Nanobody variants against a DUF1311 domain-containing protein

The target is a DUF1311 domain-containing protein from Methylobacteriaceae.

Target sequence: MRRVLLASLTTLAVLAALPARAESPEGVRHAAWQACLDEAFAEQIRTTSRSFAATKAVSTCRDREEAYLGVLAGSPLLDGEDVTRIRPALVARARDRLMGERRFSAL

Starting nanobody, numbered sequentially along the chain: EVQLVESGGGLVQPGGSLRLSCAASGRISSNTPMAWYRQAPGKGRELVAGIIYSGRIIYADSVKGRFTISRDNAKNTLYLQMNSLRPEDTAVYYCVALVDYADGGPGRPGGYTDYWGQGTLVTVSS

Modelled complex:
Amino acid sequence: MRRVLLASLTTLAVLAALPARAESPEGVRHAAWQACLDEAFAEQIRTTSRSFAATKAVSTCRDREEAYLGVLAGSPLLDGEDVTRIRPALVARARDRLMGERRFSAL
Amino acid sequence: EVQLVESGGGLVQPGGSLRLSCAASGRISSNTPMAWYRQAPGKGRELVAGIIYSGRIIYADSVKGRFTISRDNAKNTLYLQMNSLRPEDTAVYYCVALVDYADGGPGRPGGYTDYWGQGTLVTVSS
């Protein structure tokens, strides 16, 4: 009998299938921007007010913000006017997330 | 979480018609940009038709006049009416939404992020 075929193909497929949404250029750049914000905020919050830390984080991570907006501007689903229109809300929302988050860094 | 499920694909003769549906669930609004993409065997994904953020509708030149995109906001459903189908329209058709999650959560990034359905196969052949 063919015991050799019991080395099921299904076992190797399970480990390769996570997480698909991080593949998109928009998702990748957004995640990089958010990670930059979290890191910069965590660094500042130890010695400053939450408001200052959030403002500094936004400023520090502007290159990642611009990279994310650049991918959005390349989307056929947004024209240039759309990106300009949504940018202030995106930045304010990112700042508000930092100010509303009561996260405790393990660092 | 946003989930997009396409349906309506199948086998059809040249000159025939099909209507694709994309049922969206989760946090989708009436101004969420949505589109149909397709991928033919051995080719890259290409835009077929879209409704952009402003509500303006766009079409690839190859389908203009034959395909019609529409949206039913009450049902959170995107449609693609495909008429005068040709063998070169054979592809897997994907629904795509550029979704804005204000707050990221487990398994979903915040901000504007592409969400893709699993696709529905359209075969145009005798």

All structures and binding effects described here are computed predictions, not measurements.

1. What does Leu98→Pro, in the nanobody's CDR3, do to the starting design? It is expected to reduce affinity greatly, and the start remains the parent, the best design so far and the basis for the next edit. Leu98 rests against Leu77 and Leu78 in a target loop, whereas the proline variant cannot be placed reliably on the target. Proline probably gives up that hydrophobic contact and may also distort the backbone at the base of CDR3.

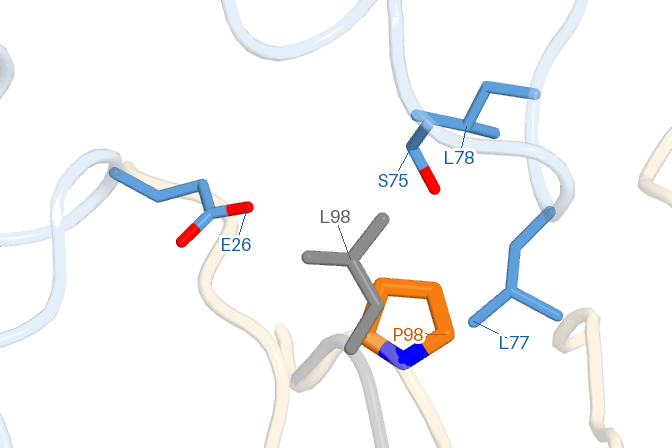
Leu98→Pro with target Glu26, Ser75, Leu77 and Leu78; close-ups show the old side chain in gray, the new one in orange and target residues in blue. Each close-up shows one of several predicted models, with close polar atoms joined by dashes; the description keeps to bonds found in a majority of the models.

2. How does Asp114→Tyr, at the other end of CDR3, compare with the parent? It ranks far higher and becomes the new parent. Asp114 holds a negative charge close to the target's Glu26, which is also negative. Tyr114 instead lies against Glu26 and target Leu77, and hydrogen-bonds to target Ser75. The gain plausibly combines relief from repulsion with the new contacts, though this edit cannot separate the two.

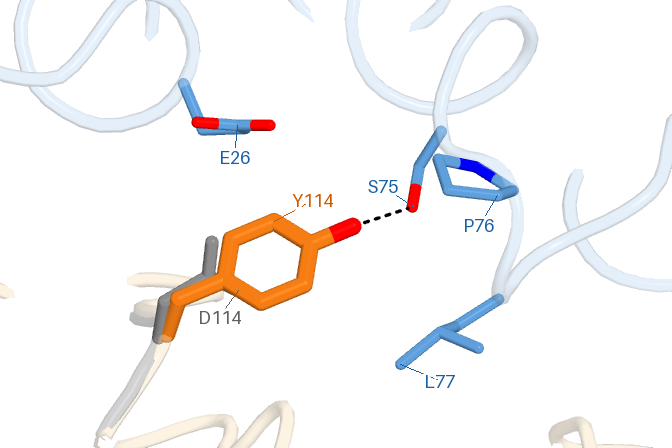
Asp114→Tyr with target Glu26, Ser75, Pro76 and Leu77, the old binder laid onto the new pose.

3. What follows from Tyr101→Asn in CDR3? The ranking is about the same, and the parent stays. Tyr101 only grazes target Arg93, and Asn101 makes no lasting contact. The pose shifts: binder Pro109 meets target Gln34, and binder Tyr114 adds hydrogen bonds to target Glu26 and Leu72. Meanwhile, binder Leu98 and Ala102 lose their packing against target Leu77 and Arg93, respectively. These gains and losses may roughly cancel.

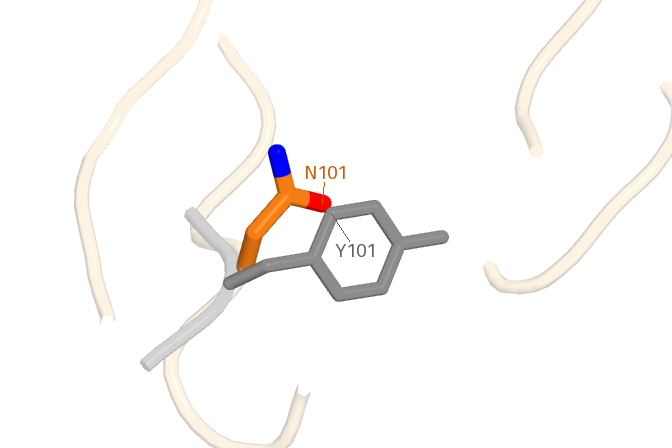
Tyr101→Asn, with no target residue near enough to be drawn.

4. Where does a design with Ala102→Gly in CDR3 rank? Lower than the parent, so the edit is dropped. Ala102 sits against Arg93 on a target helix, which glycine hardly reaches. Binder Asp103 gains packing and a salt bridge with that arginine, evidently without making up the difference. The alanine methyl group may matter both as a contact and as a restraint on the loop.

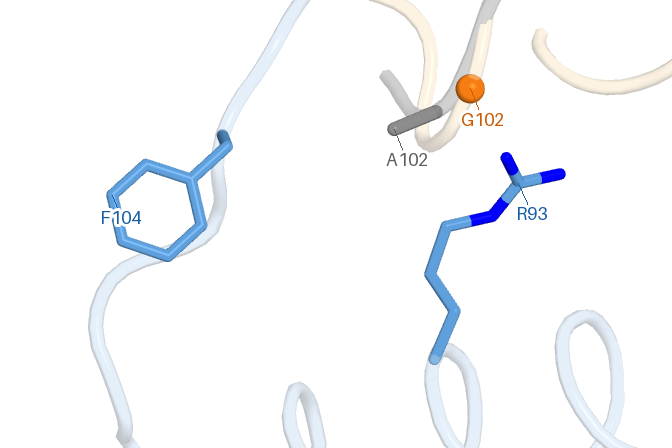
Ala102→Gly with target Arg93 and Phe104.

5. What is the effect of Pro109→Trp, further along CDR3? The edit is expected to reduce affinity and is not kept. Pro109 has no persistent partner, while tryptophan reaches target Gln34 and Arg97. The pose shifts, and binder Tyr114 gains packing against target Ser75. These added contacts do not explain a decline; proline's rigid ring may be helping to shape the loop.

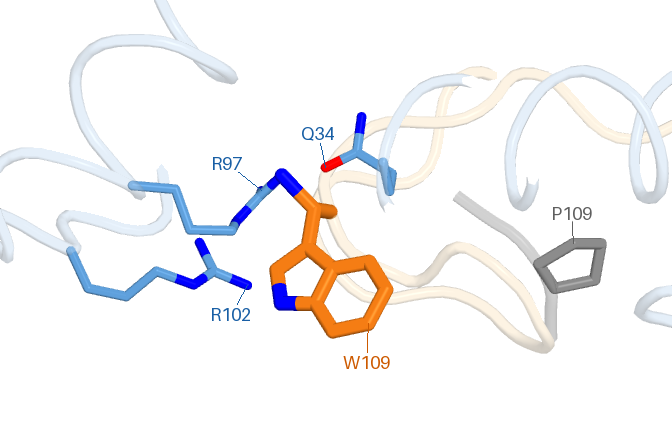
Pro109→Trp with target Gln34, Arg97 and Arg102, the old binder laid onto the new pose.

6. How does Tyr53→Pro in CDR2 fare? This design ranks lower and is set aside. Tyr53 forms a backbone-to-backbone hydrogen bond with target Leu77 and spreads over target Leu78, Asp82, Arg85 and Ile86. Proline retains only the Leu78 and Asp82 contacts. The pose moves, and binder Ser54 loses its backbone hydrogen bond to Asp82. Reduced coverage and the missing bonds probably both contribute.

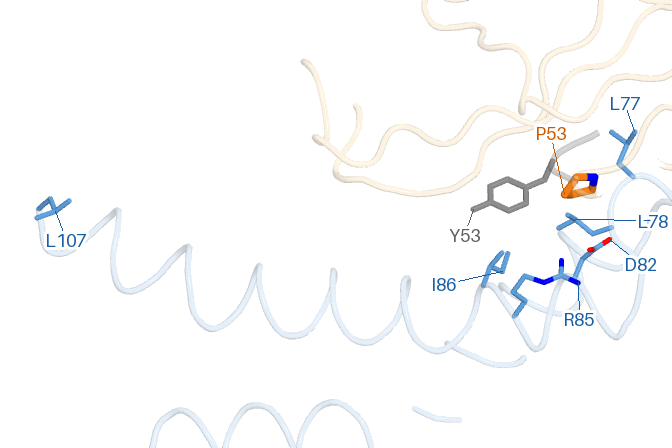
Tyr53→Pro with target Leu77, Leu78, Asp82, Arg85 and Ile86.

7. What happens with Tyr112→Gln in CDR3? A large reduction in affinity is expected, so tyrosine stays. Tyr112 makes a backbone hydrogen bond to target Tyr68 and nestles against Leu72 and Ile86 on the target's helices. With glutamine, no dependable binding arrangement emerges. A flexible, polar amide is presumably a poor substitute for an aromatic ring on this hydrophobic surface.

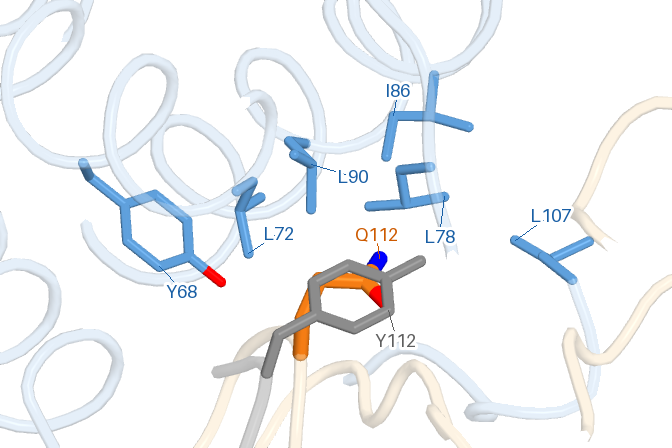
Tyr112→Gln with target Tyr68, Leu72, Leu78, Ile86 and Leu90.

8. How does the ranking respond to Asp103→Ile in CDR3? It hardly moves, and the parent is retained. Asp103 forms a salt bridge with the target's Arg103, while isoleucine finds no stable partner. That bridge seems to contribute little, as is common when an ion pair remains exposed to water.

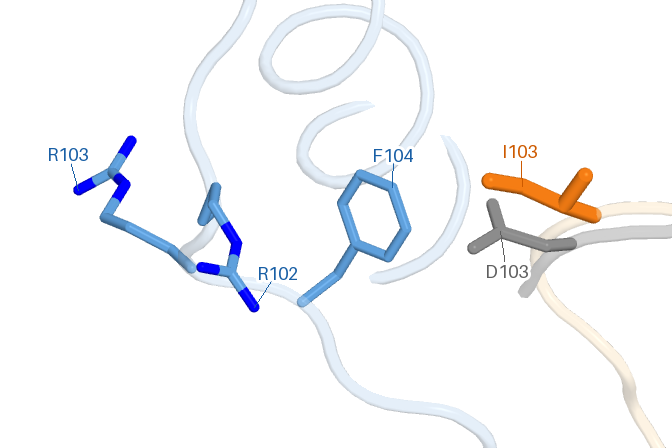
Binder Asp103→Ile with target Arg102, Arg103 and Phe104.

9. What comes of Pro109→Gly in CDR3? The design ranks lower, and proline is kept. Glycine brushes target Arg21, where proline has no regular contact, and in the shifted pose binder Tyr114 gains a backbone hydrogen bond to target Glu26. Again the contacts do not account for the result. Since both a very large and a very small replacement do worse, proline's value probably lies in constraining the backbone.

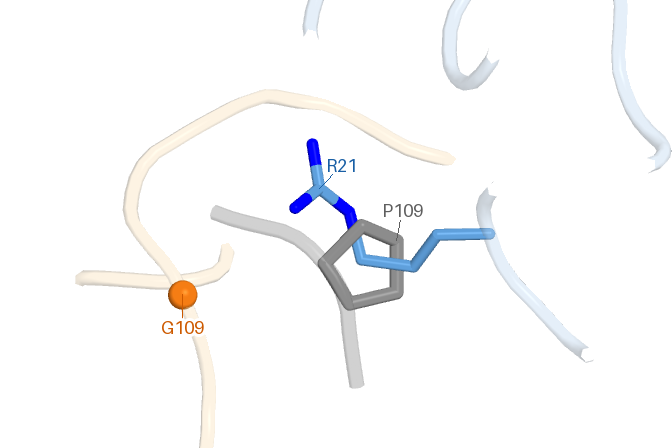
Pro109→Gly with target Arg21, the old binder laid onto the new pose.

10. What is predicted for Leu98→Tyr in CDR3? It is expected to enhance affinity greatly, and it joins Tyr114 in a new parent. Tyr98 preserves leucine's contacts with target Leu77 and Leu78, extends to target Ser75 and Glu26, and hydrogen-bonds to Glu26. Binder Tyr114 gives up its own packing against Glu26 and Leu77. Tyrosine appears to suit this mixed site, offering a ring to the leucines and a hydroxyl to the acidic residue beside them.

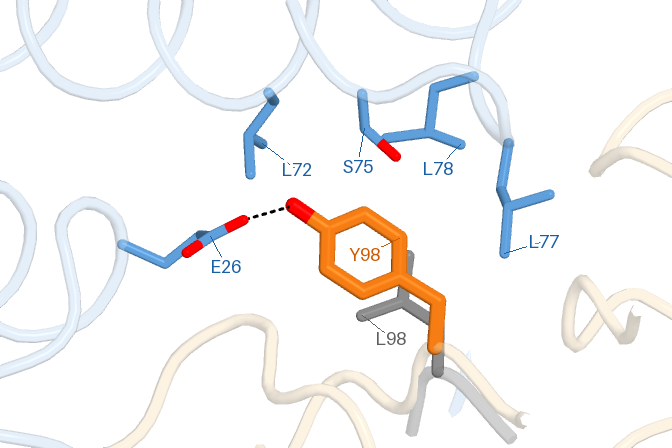
Leu98→Tyr with target Glu26, Leu72, Ser75, Leu77 and Leu78.

11. Where does Arg56→Tyr in CDR2 place the design? Far lower than the parent, which is unchanged. Arg56 forms a salt bridge with Asp79 in the target loop, and the tyrosine variant has no trustworthy pose. A neutral ring cannot replace the positive charge, so this ion pair likely matters much more than the one lost in design 8.

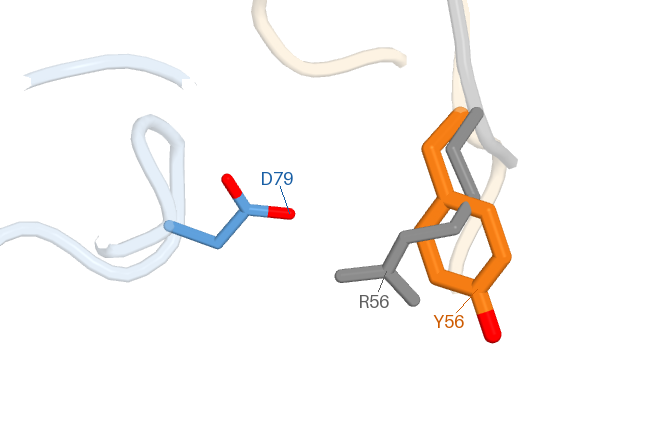
Arg56→Tyr with target Asp79, the variant laid onto the parent's pose.

12. How does Tyr98→Phe in CDR3 compare? It ranks far lower and is discarded. Without the hydroxyl, the hydrogen bond to target Glu26 is gone, and the ring leaves target Glu26, Ser75 and Leu77 to lie against Leu72, Leu78 and Ile86. As the pose shifts, binder Leu47 and Ile58 meet target Pro76, and binder Tyr112 meets target Leu90. Binder Pro33, Ala102 and Pro109 lose contact with target Leu77, Arg93 and Ala22, respectively. The hydroxyl seems to hold the ring in place, which suggests that the gain in design 10 takes more than added bulk.

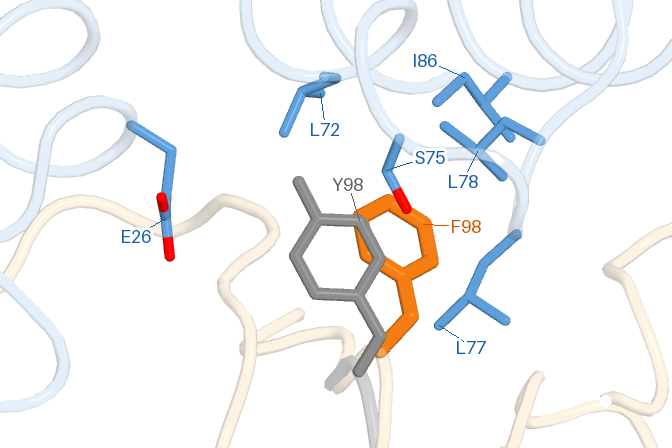
Tyr98→Phe with target Glu26, Leu72, Ser75, Leu77, Leu78 and Ile86.

13. What does Tyr53→Gln do in CDR2? Reduced affinity is expected, and the parent stands. Like proline, glutamine touches target Leu78 and Asp82 but loses Arg85, Ile86 and the backbone hydrogen bond with Leu77. Glutamine has an ordinary backbone, so the loss of that bond suggests that the tyrosine ring helps position the main chain.

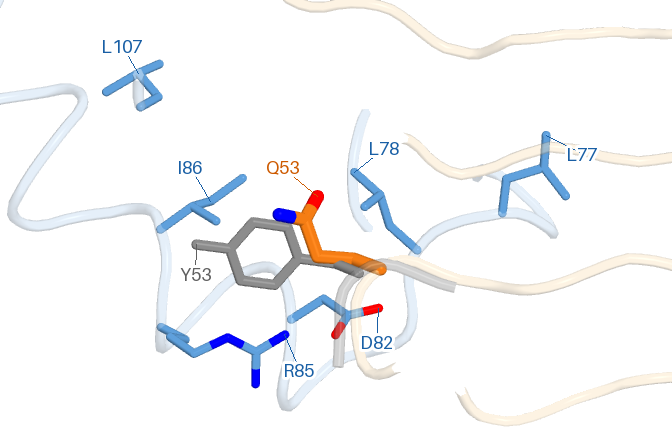
Tyr53→Gln with target Leu77, Leu78, Asp82, Arg85 and Ile86.

14. What is the outcome of Ser29→Trp in CDR1? The design ranks about level with the parent and is not carried forward. Neither residue engages the target consistently, so the large ring apparently has little to add. Binder Pro109 loses its contact with target Ala22 at no evident cost.

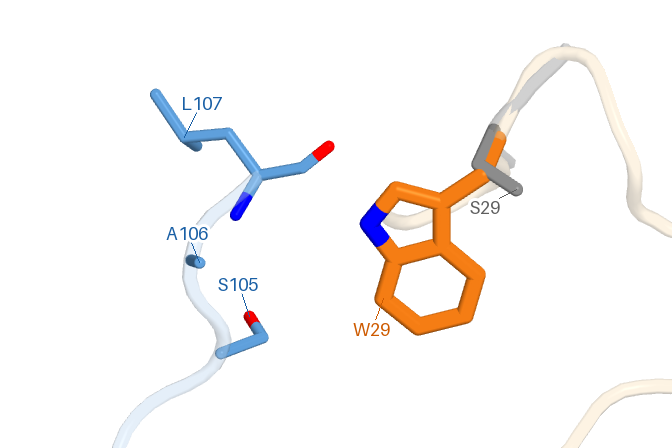
Ser29→Trp with target Ser105, Ala106 and Leu107.

15. How does a design with Tyr53→Asn in CDR2 rank? Far lower, so Tyr53 remains. Asparagine keeps the contacts with target Leu78 and Asp82 and loses those with Leu77, Arg85 and Ile86, while binder Tyr114 regains packing against Leu77. The short amide probably covers this surface poorly, but its partners are the same as glutamine's and do not explain the larger drop.

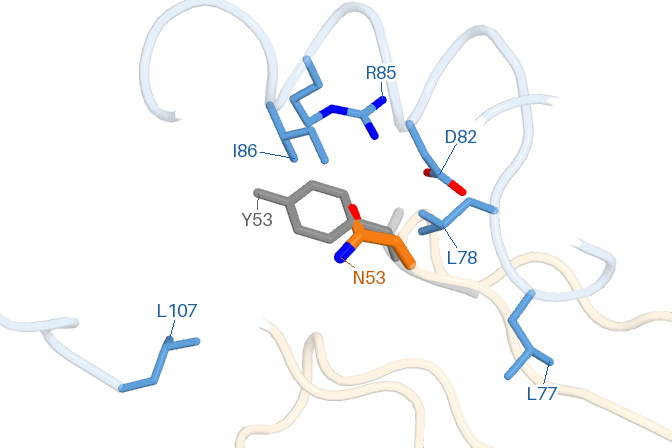
Tyr53→Asn with target Leu77, Leu78, Asp82, Arg85 and Ile86.

16. What follows from Asp100→Pro in CDR3? The edit is expected to reduce affinity sharply and is rejected. Asp100 pairs with target Arg93 in a salt bridge, whereas the proline variant yields no convincing complex. Proline both removes the charge and restricts the backbone, and either change could be responsible.

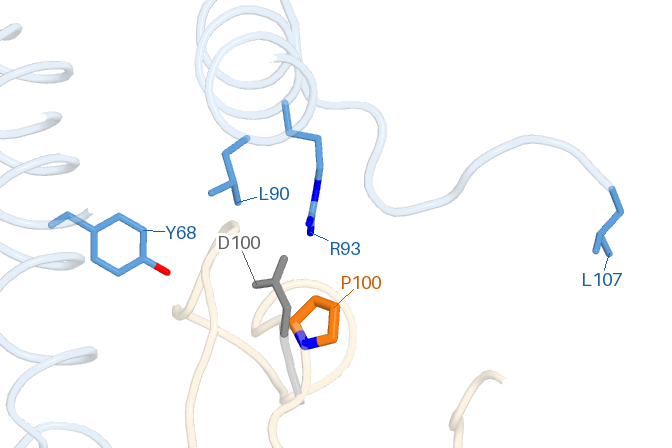
Asp100→Pro with target Tyr68, Leu90, Arg93 and Leu107.

17. How does Tyr53→Asp in CDR2 fare? It ranks far lower, leaving the parent in place. Tyrosine spans the target's loop and the adjoining helix, but the aspartate variant's position is too uncertain to assign contacts. Besides removing the ring, the edit would put a negative charge near target Asp82, where repulsion is plausible.

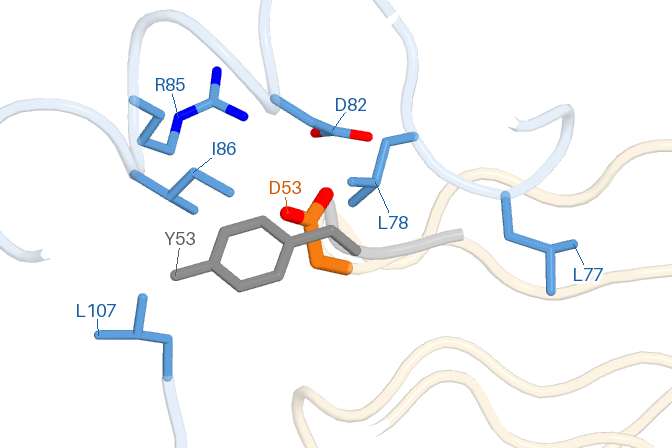
Tyr53→Asp with target Leu77, Leu78, Asp82, Arg85 and Ile86, the variant laid onto the parent's pose.

18. What is the effect of Ser29→Tyr in CDR1? Predicted affinity is essentially unchanged, and serine is kept. Tyrosine, like serine and tryptophan, makes no sustained contact with the target. The position seems to tolerate aromatic side chains without benefiting from them.

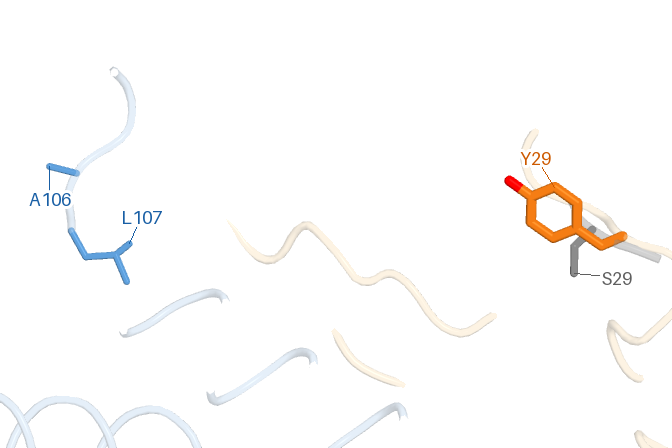
Ser29→Tyr with target Ala106 and Leu107.

19. Where does Tyr101→Asn in CDR3 rank on the present parent? Higher, and the edit is kept. As in design 3, tyrosine's glancing contact with target Arg93 disappears and asparagine has no steady partner. Binder Pro109 also loses its contact with target Ala22, and binder Gly110 its backbone hydrogen bond to target His30, so the contacts do not explain the gain. The two parents differ only at position 98, which suggests that this edit's effect depends on the residue there.

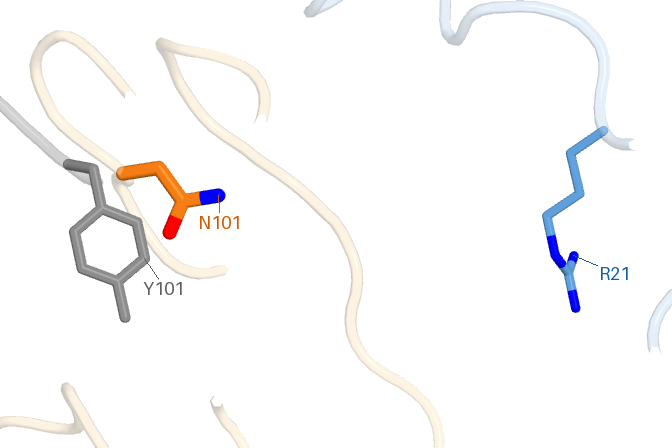
Tyr101→Asn with target Arg21.

Design 19 is the best overall, carrying Leu98→Tyr, Tyr101→Asn and Asp114→Tyr. It ranks far higher than the start, and its interface is predicted with confidence.

Final nanobody: EVQLVESGGGLVQPGGSLRLSCAASGRISSNTPMAWYRQAPGKGRELVAGIIYSGRIIYADSVKGRFTISRDNAKNTLYLQMNSLRPEDTAVYYCVAYVDNADGGPGRPGGYTYYWGQGTLVTVSS

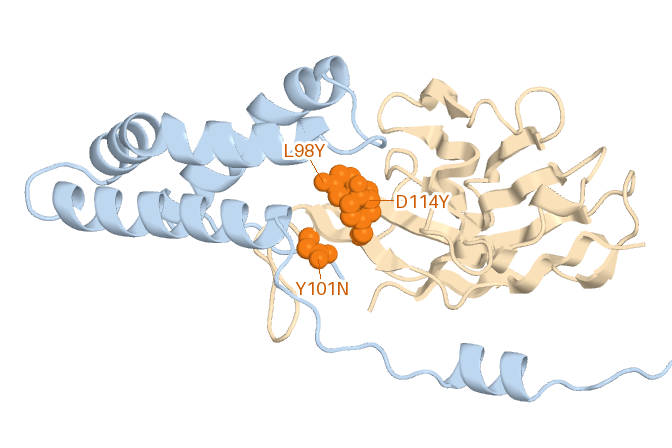
The whole final complex, with the target in pale blue, the binder in pale orange and side chains that differ from the start as orange spheres.

The predictions favor a binder that covers the target's Leu77, Leu78 and nearby helical surface while pairing with the polar residues around them. Four binder tyrosines do much of this. Tyr98 covers both leucines and hydrogen-bonds to target Glu26. Tyr53 bonds to the target loop's backbone and reaches Arg85 and Ile86. Tyr112 lies against target Leu72, Leu78 and Ile86, and Tyr114 hydrogen-bonds to target Ser75. Binder Pro33, Ala35 and Ile52 also surround Leu77, though no edit tests them.

Around this core, the predictions favor a positive side chain at binder position 56 for target Asp79, a negative one at 100 for target Arg93, and alanine over glycine at 102. They also prefer Pro109 and, alongside Tyr98, Asn101, although neither holds the target in the final complex. Binder positions 29 and 103 are indifferent to the edits tried. The changes to avoid are a negative charge beside target Glu26 or Asp82, loss of the hydroxyl at binder position 98, smaller nonaromatic residues at 53 or 112, and proline at 53, 98 or 100.